# Side-chain substitutions in a nanobody directed against TusA

The target is the sulfurtransferase TusA from Rhodospirillales, or one domain of it: MTTPSSETLLDVRGLSCPLPVLKAHRLLRDMSPGAKLRVLATDRASVADFQSFCRETGHALIAFGEEGPVLSFVIRRKTPPETASSSSSL

The starting binder is a nanobody of 118 residues: EVQLVESGGGLVQAGGSLRLSCAASGFISSRDGFGWYRQAPGKQRVVVASIFPFGITSYPDSVKGRFTISRDNAKNTVYLQMNSLKPEDTAVYYCAKFRPDDVDAEHWGQGTQVTVSS

This is the structural model for those sequences.
């Protein structure tokens, strides 16, 4: 199922470190560059874990929210450098 | 094949410290996760420290603040620093390698005995 949408949802509520990050990594690896992943988690270690993950991988942590026990993260899949820059050479 | 060799175990008095080493050989990458597990006689083998890609570490509450896992990718070696040891920490300690980007152990060392006397 590869529907282009504004966000893909990953529900990892109830899972402990590092499973939220590992599952997010597996999804992001297969997502289109620039696509967004929303993650729902309850383990508070997820805050630091996703910060480290995005820093190490280059994905962007573009949003964080918290409602009661549920943490919400939005991660944008990094865009690899463009190699076809016509504007500069054409 | 991946091989894991633990060392650094021994006898130590309560309150003391030990550092365990796990030398990994074979195909090892910076994306591999590693864990330290322990097994006391008659008990299940349980995780006491894990290190994952992306700078992520994890510890159960029973050892949090006392145990620290670290890795040296240049030496393919994983360490467990154990401080403030208690008699209940007595066990055989195993190093394990997880599958890439996973939490399931796929390779195990032979174990090293840690005995904490009161």
């Amino acid at each position: 199922m590869t529907t282009p949408s504004s966000e893909t949802l990953l529900d990892v509520r109830g899972l402990s470190c590092p499973l939220p990050v590992l599952k997010a990594h597996r999804l992001l690896r297969d997502m289109s560059p620039g696509a967004k992943l929303r993650v729902l988690a309850t383990d508070r270690a997820s805050v630091a874990d996703f910060q480290s993950f995005c820093r190490e991988t280059g994905h962007a942590l573009i949003a964080f929210g918290e409602e009661g026990p549920v943490l919400s993260f939005v991660i944008r899949r990094k865009t690899p450098p463009e190699t076809a820059s016509s504007s500069s050479s054409l | 094949e991946v091989q894991l060799v633990e060392s650094g175990g021994g006898l130590v008095q309560a309150g003391g410290s030990l550092r365990l080493s796990c030398a990994a050989s074979g195909f090892i990458s910076s994306r591999d996760g590693f864990g330290w597990y322990r097994q006391a006689p008659g008990k299940q083998r349980v995780v006491v420290a894990s290190i994952f890609p992306f700078g992520i570490t994890s510890y159960p509450d029973s050892v949090k603040g006392r145990f620290t896992i670290s890795r040296d990718n240049a030496k393919n070696t994983v360490y467990l620093q154990m401080n403030s040891l208690k008699p209940e920490d007595t066990a055989v300690y195993y190093c394990a390698k997880f599958r890439p980007d996973d939490v399931d152990a796929e390779h195990w060392g032979q174990g090293t005995q840690v005995t904490v006397s009161s």

The target site comprises loop residues C17 and P18 and two helical stretches, one bearing V21, L22, H25, R26 and R29, the other D49, S52, F53, E56 and T57. Numbering runs sequentially along each chain and follows no antibody scheme. Each step is compared with the baseline, the best design so far. All structures and outcomes here are model predictions, not experimental results.

## Step 1: F54D+D102N

Binder F54, in CDR2, rests against target H25, F53, E56 and T57, while D102, in CDR3, has no stable contact. The pair counts as a predicted loss for binding and is discarded. The variant cannot be placed reliably, plausibly because aspartate removes aromatic packing and brings negative charge near target E56.

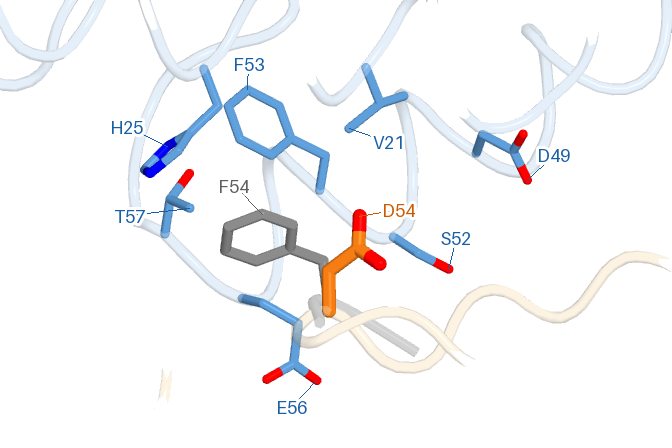
F54D is overlaid on the earlier pose near target H25, F53 and E56, with the old side chain gray, the new orange and target residues blue. In every panel, a dashed line is a polar contact in that particular model; the text counts only contacts that most of the models share.

## Step 2: D102S

D102, which has no steady partner, becomes serine. Following D102S, the complex shows improved predicted binding, and the variant becomes the baseline. The pose shifts and S102 grazes target L22. So slight a contact suggests that the benefit lies in removing the carboxylate or in the repositioning.

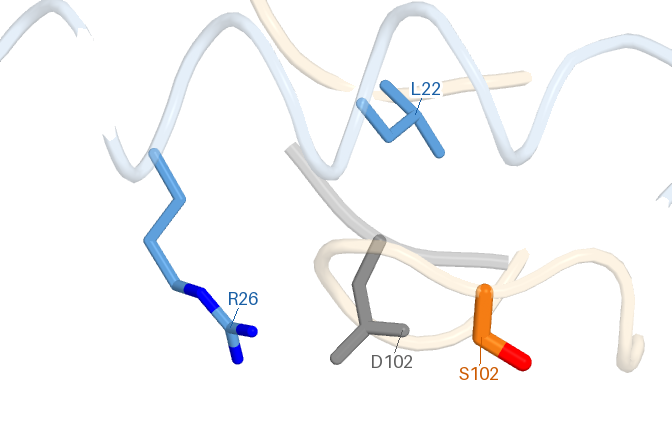
D102S is shown with target L22 and R26.

## Step 3: F52I

In CDR2, F52 lies against target P18. Put simply, F52I is expected to leave the binder holding about as tightly as before, so the baseline stands. I52 reaches target P18 and L22, while binder S58 engages target C17 and binder D101 pairs with target R29. These added contacts bring no evident advantage.

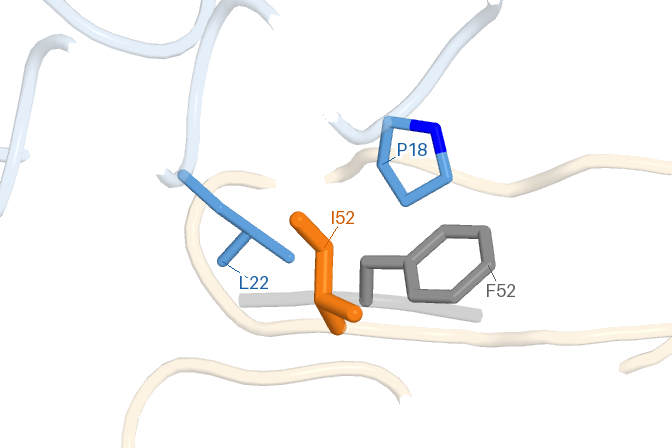
F52I is shown with target P18 and L22.

## Step 4: I56N

I56, also in CDR2, packs against target V21 and D49. Under I56N, the interface is predicted to become much weaker, and isoleucine stays. No dependable pose emerges. Asparagine is similar in size but polar, and probably makes a poor partner for the nonpolar target V21.

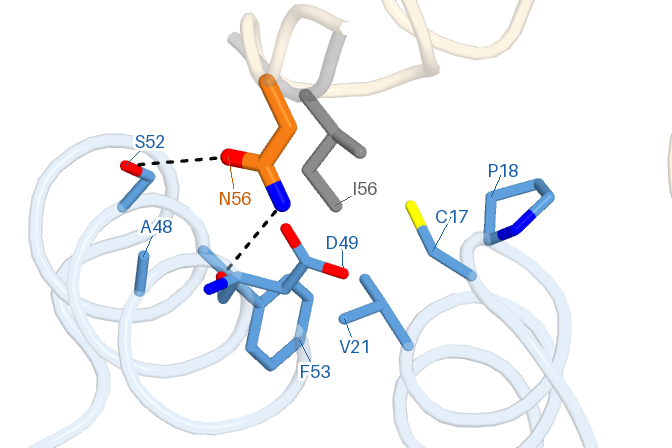
I56N is shown with target V21, D49 and their neighbours.

## Step 5: P53L+F54N+T57E

Binder P53 and T57 brush target L22 and C17, respectively. F54 now adds target V21 to its earlier partners and makes a backbone hydrogen bond with target S52. Carrying these substitutions, the binder is expected to bind far less readily, and they are dropped. Its placement is uncertain; losing the aromatic ring or proline's restraint on the loop could be responsible.

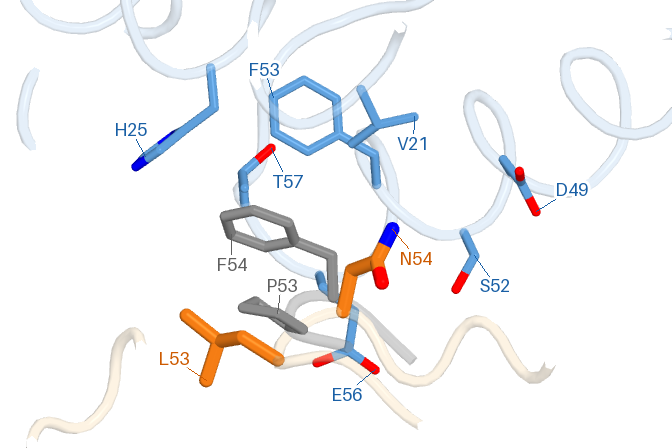
F54N and P53L are overlaid on the earlier pose near target V21, H25 and F53.

## Step 6: R31L+F54L+D101W

R31, in CDR1, sits near the like-charged target R29, F54 spans both helical stretches, and D101, in CDR3, grazes target L22. This combination rates as a large predicted loss and is rejected. No reliable complex results. Leucine may be unable to replace the broad ring at 54, although the bulky tryptophan could also interfere.

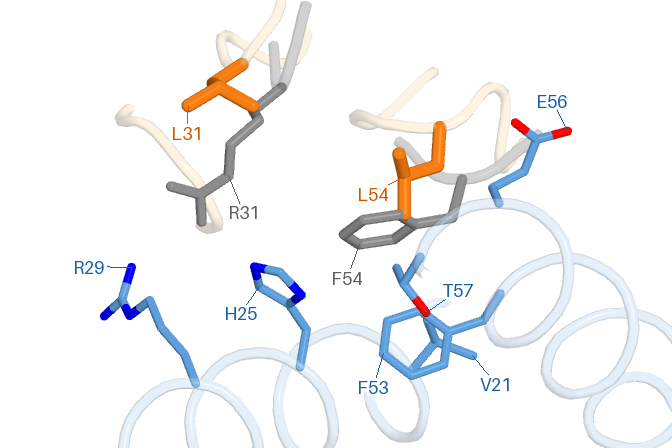
F54L and R31L are shown with target H25, R29 and F53.

## Step 7: F54Y+I56L+S58E

F54 and I56 both lean on target V21, and S58 lightly touches target C17. Following these substitutions, modelled binding is severely impaired, and the baseline holds. The pose is unresolved. The two conservative changes may disturb a close fit, or the new charge at 58 may be unwelcome.

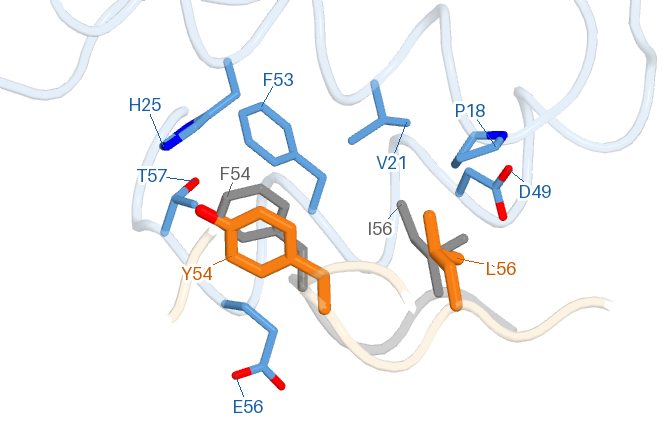
F54Y and I56L are shown with target V21, H25, D49 and F53.

## Step 8: F52Y

This substitution adds a hydroxyl to the ring resting on target P18. In short, the binder is predicted to hold about as well as before, and the change is not retained. Y52 keeps the proline contact, which presumably depends on the ring that both residues share.

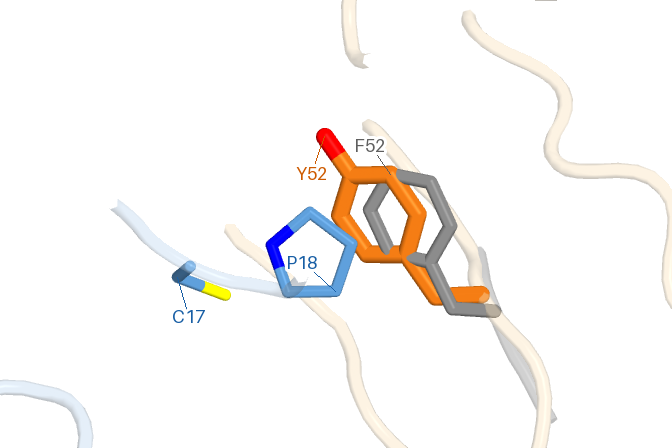
F52Y is shown with target C17 and P18.

## Step 9: R31L+D101E+D104E

R31 lies near target R29, D101 skims target L22, and D104, in CDR3, has no steady partner. Under these substitutions, the computed interface becomes stronger, and all three enter the baseline. E101 forms a salt bridge with target R26, while L31 and E104 make no lasting contact. Glutamate's longer reach and relief of repulsion at 31 may both contribute.

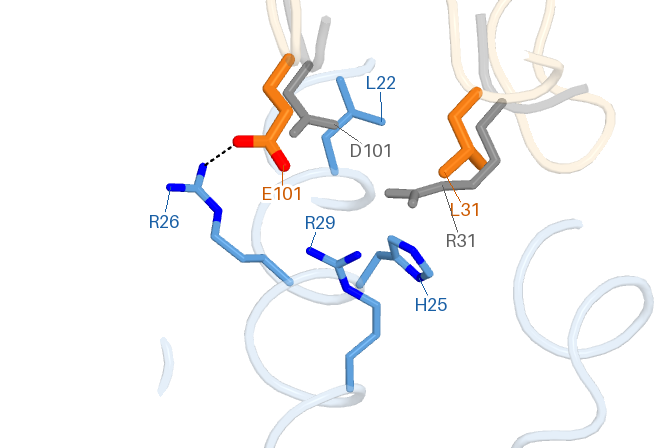
D101E and R31L are shown with target L22, R26 and R29.

## Step 10: F52Y+F98Y

F52 rests on target P18, whereas F98, in CDR3, has no stable target contact. The pair counts as a predicted gain and is carried forward. Y52 still meets target P18 and Y98 gains no partner, so these contacts do not explain the improvement.

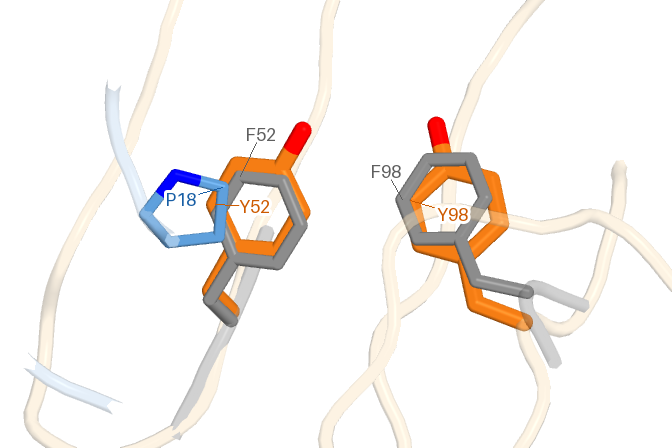
F52Y and F98Y are shown with target P18.

## Step 11: Y52D+E101Q+V103L

Y52 and the CDR3 residue V103 both contact target P18. In this baseline, E101 forms salt bridges with target R26 and R29 and a backbone hydrogen bond with the former. Following the three changes, predicted binding falls sharply, and none is kept. The variant has no trustworthy pose, perhaps because proline packing and charge pairing are disturbed together.

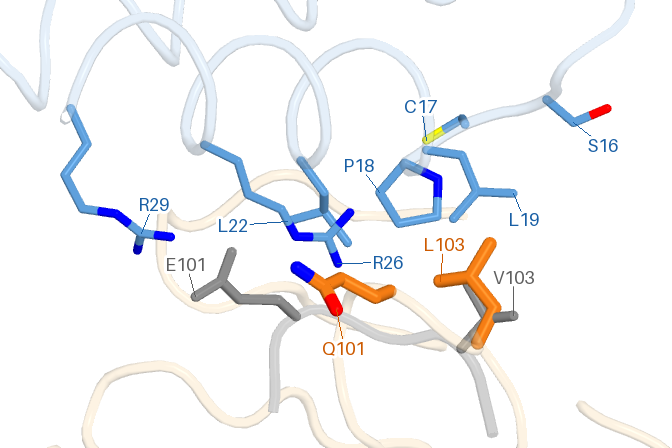
E101Q and V103L are overlaid on the earlier pose near target P18, R26 and R29.

## Step 12: I56N

In the present baseline, I56 still lies against target V21 and D49. Put simply, I56N is expected to make the binder hold far less tightly, and it is rejected. Again no pose is secure, suggesting that the intervening gains cannot compensate for a polar residue here.

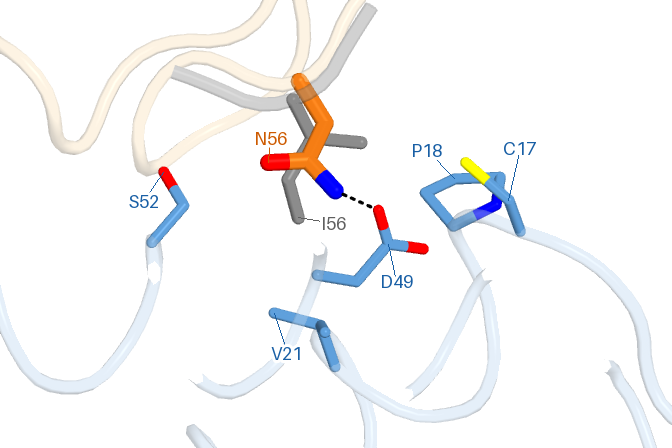
I56N is shown with target P18, V21 and D49.

## Step 13: G55Y+S58N+A105I

G55, in CDR2, only skims target S52 and E56; neither S58 nor the CDR3 residue A105 has a steady contact at this stage. Under these substitutions, the modelled interface strengthens, giving a new baseline. Y55 packs against target E56, N58 grazes target C17, and I105 has no stable partner. The added surface at 55 is a plausible cause, though it is not isolated.

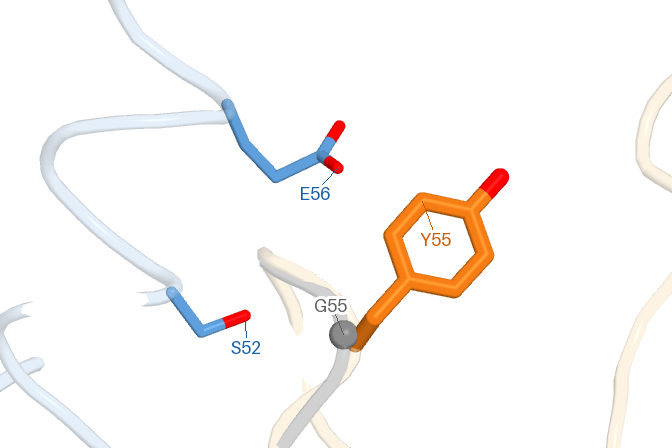
G55Y is shown with target S52 and E56.

## Step 14: Y52F+E101R

Y52 sits on target P18, while E101 has a backbone hydrogen bond with target R26 and a salt bridge with target R29. So modified, the binder is expected to bind far less readily, and the baseline stands. F52 preserves the proline contact, but R101 brings positive charge close to target R29, making charge reversal the likelier cause.

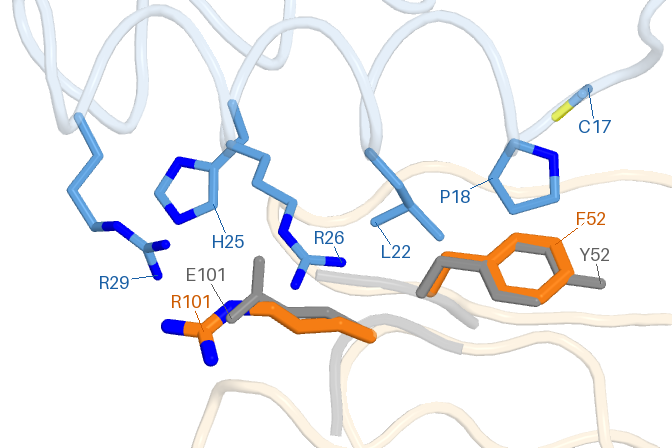
E101R and Y52F are shown with target P18, R26 and R29.

## Step 15: Y52E+Y55P+S102R

Y52 and Y55 lie against target P18 and E56, respectively, and S102 brushes target L22. The set rates as a heavy predicted loss and is discarded. No convincing pose is found. Two rings are removed, proline may distort CDR2, and arginine may be repelled by the target's basic helix.

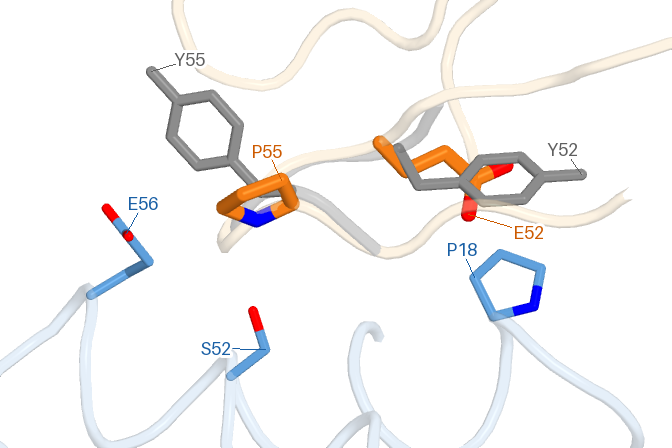
Y52E and Y55P are overlaid on the earlier pose near target P18, S52 and E56.

## Step 16: F54H+I56V+N58V

F54 and I56 cover the patch around target V21, and N58 lightly meets target C17. Following these substitutions, the complex shows greatly impaired predicted binding, leaving the baseline unchanged. Its geometry is uncertain, but a more polar ring and a shorter aliphatic chain probably fill this patch less well.

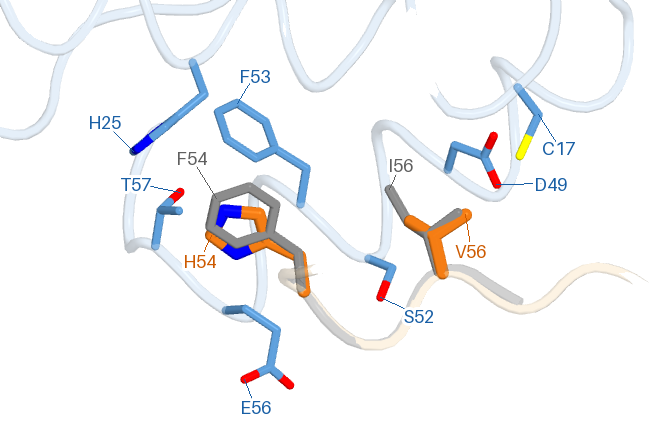
F54H and I56V are overlaid on the earlier pose near target H25, D49 and F53.

## Step 17: S102D+E106D

S102 grazes target L22, while E106, in CDR3, has no steady partner. In short, the pair is predicted to loosen binding and is not kept. D102 brushes target L19, F54 and E101 lose their backbone hydrogen bonds, and the salt bridge to target R29 disappears. Together with step 2, this suggests that aspartate at 102 favors a poorer pose.

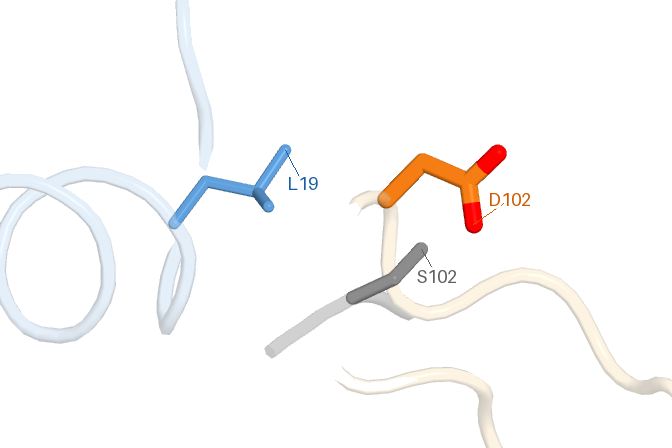
S102D is shown near target L19, with the old binder overlaid on the new pose.

## Step 18: Y52F+E101Y

Y52 contacts target P18, and E101 engages target R26 and R29. Under this pair, the predicted interface becomes much weaker, and the baseline remains. F52 keeps its packing, while Y101 lies against target H25 and R26 and hydrogen-bonds to target R29. These neutral contacts apparently cannot replace a salt bridge, although Y52F may contribute.

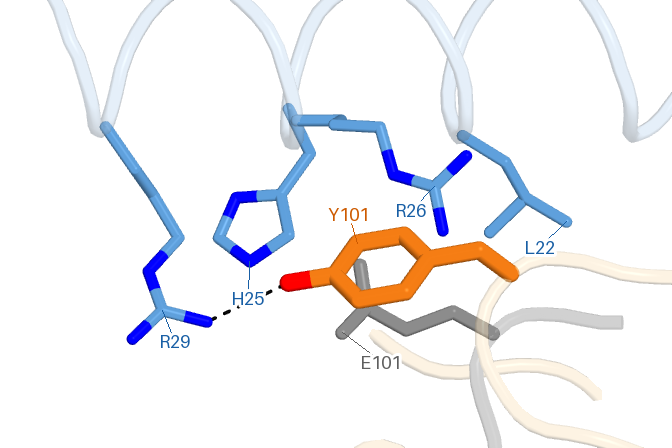
E101Y is shown with target H25, R26 and R29.

## Step 19: Y55N+E101D

Y55 rests on target E56, and E101 reaches target R26 and R29. With both substituted, the binder is expected to bind less readily, and neither change is adopted. N55 still meets target E56, whereas D101 forms a salt bridge with target R26 alone. Shorter reach at 101 or less surface at 55 could explain the decline.

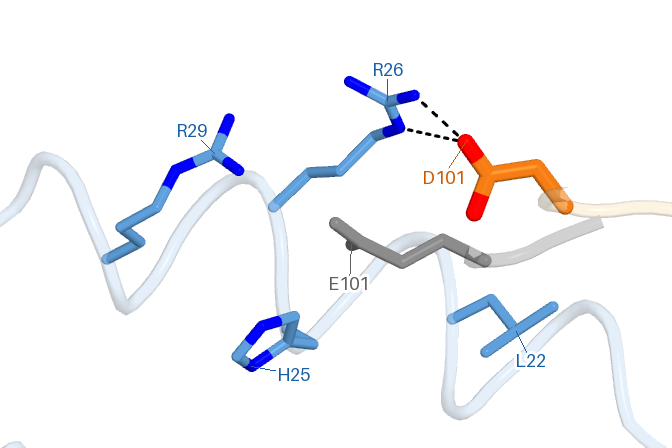
E101D is shown with target H25, R26 and R29.

## The resulting design and the target's preferences

The best design is the baseline set in step 13, carrying R31L+F52Y+G55Y+S58N+F98Y+D101E+D102S+D104E+A105I. It is predicted to bind far better than the starting nanobody, and its interface is modelled with confidence.

Its sequence is: EVQLVESGGGLVQAGGSLRLSCAASGFISSLDGFGWYRQAPGKQRVVVASIYPFYITNYPDSVKGRFTISRDNAKNTVYLQMNSLKPEDTAVYYCAKYRPESVEIEHWGQGTQVTVSS

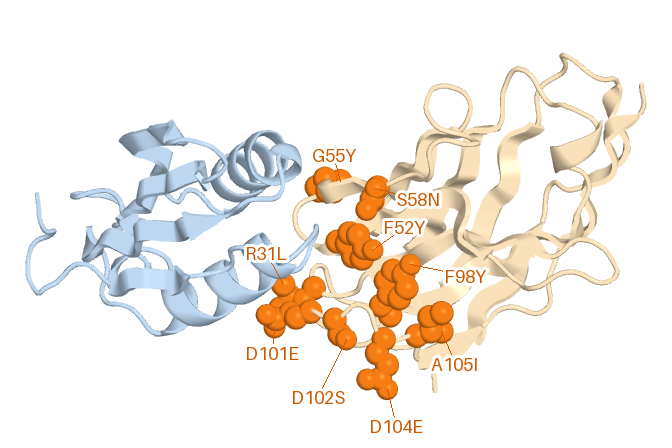
The final complex is shown with the target pale blue, the binder pale orange and side chains that differ from the start as orange spheres.

The predictions favor a hydrophobic CDR2 core, with F54 against target V21, H25, F53, E56 and T57, and I56 against target V21 and D49. Asparagine at 56 is strongly disfavored on its own. Every variant replacing F54 also fares worse, though each carries other changes. Beside this core, binder P53 meets target L22 and Y55 meets target E56. Target P18 is covered by binder V103 and position 52, where phenylalanine, tyrosine and isoleucine are all tolerated.

In CDR3, the predictions favor glutamate at 101, long and acidic enough to engage target R26 and R29, and serine over aspartate at 102. Mostly on the evidence of combined substitutions, they argue against polar replacements at 54 and 56, acidic residues at 52, loss of the negative charge at 101, and positive charge facing the target's arginines.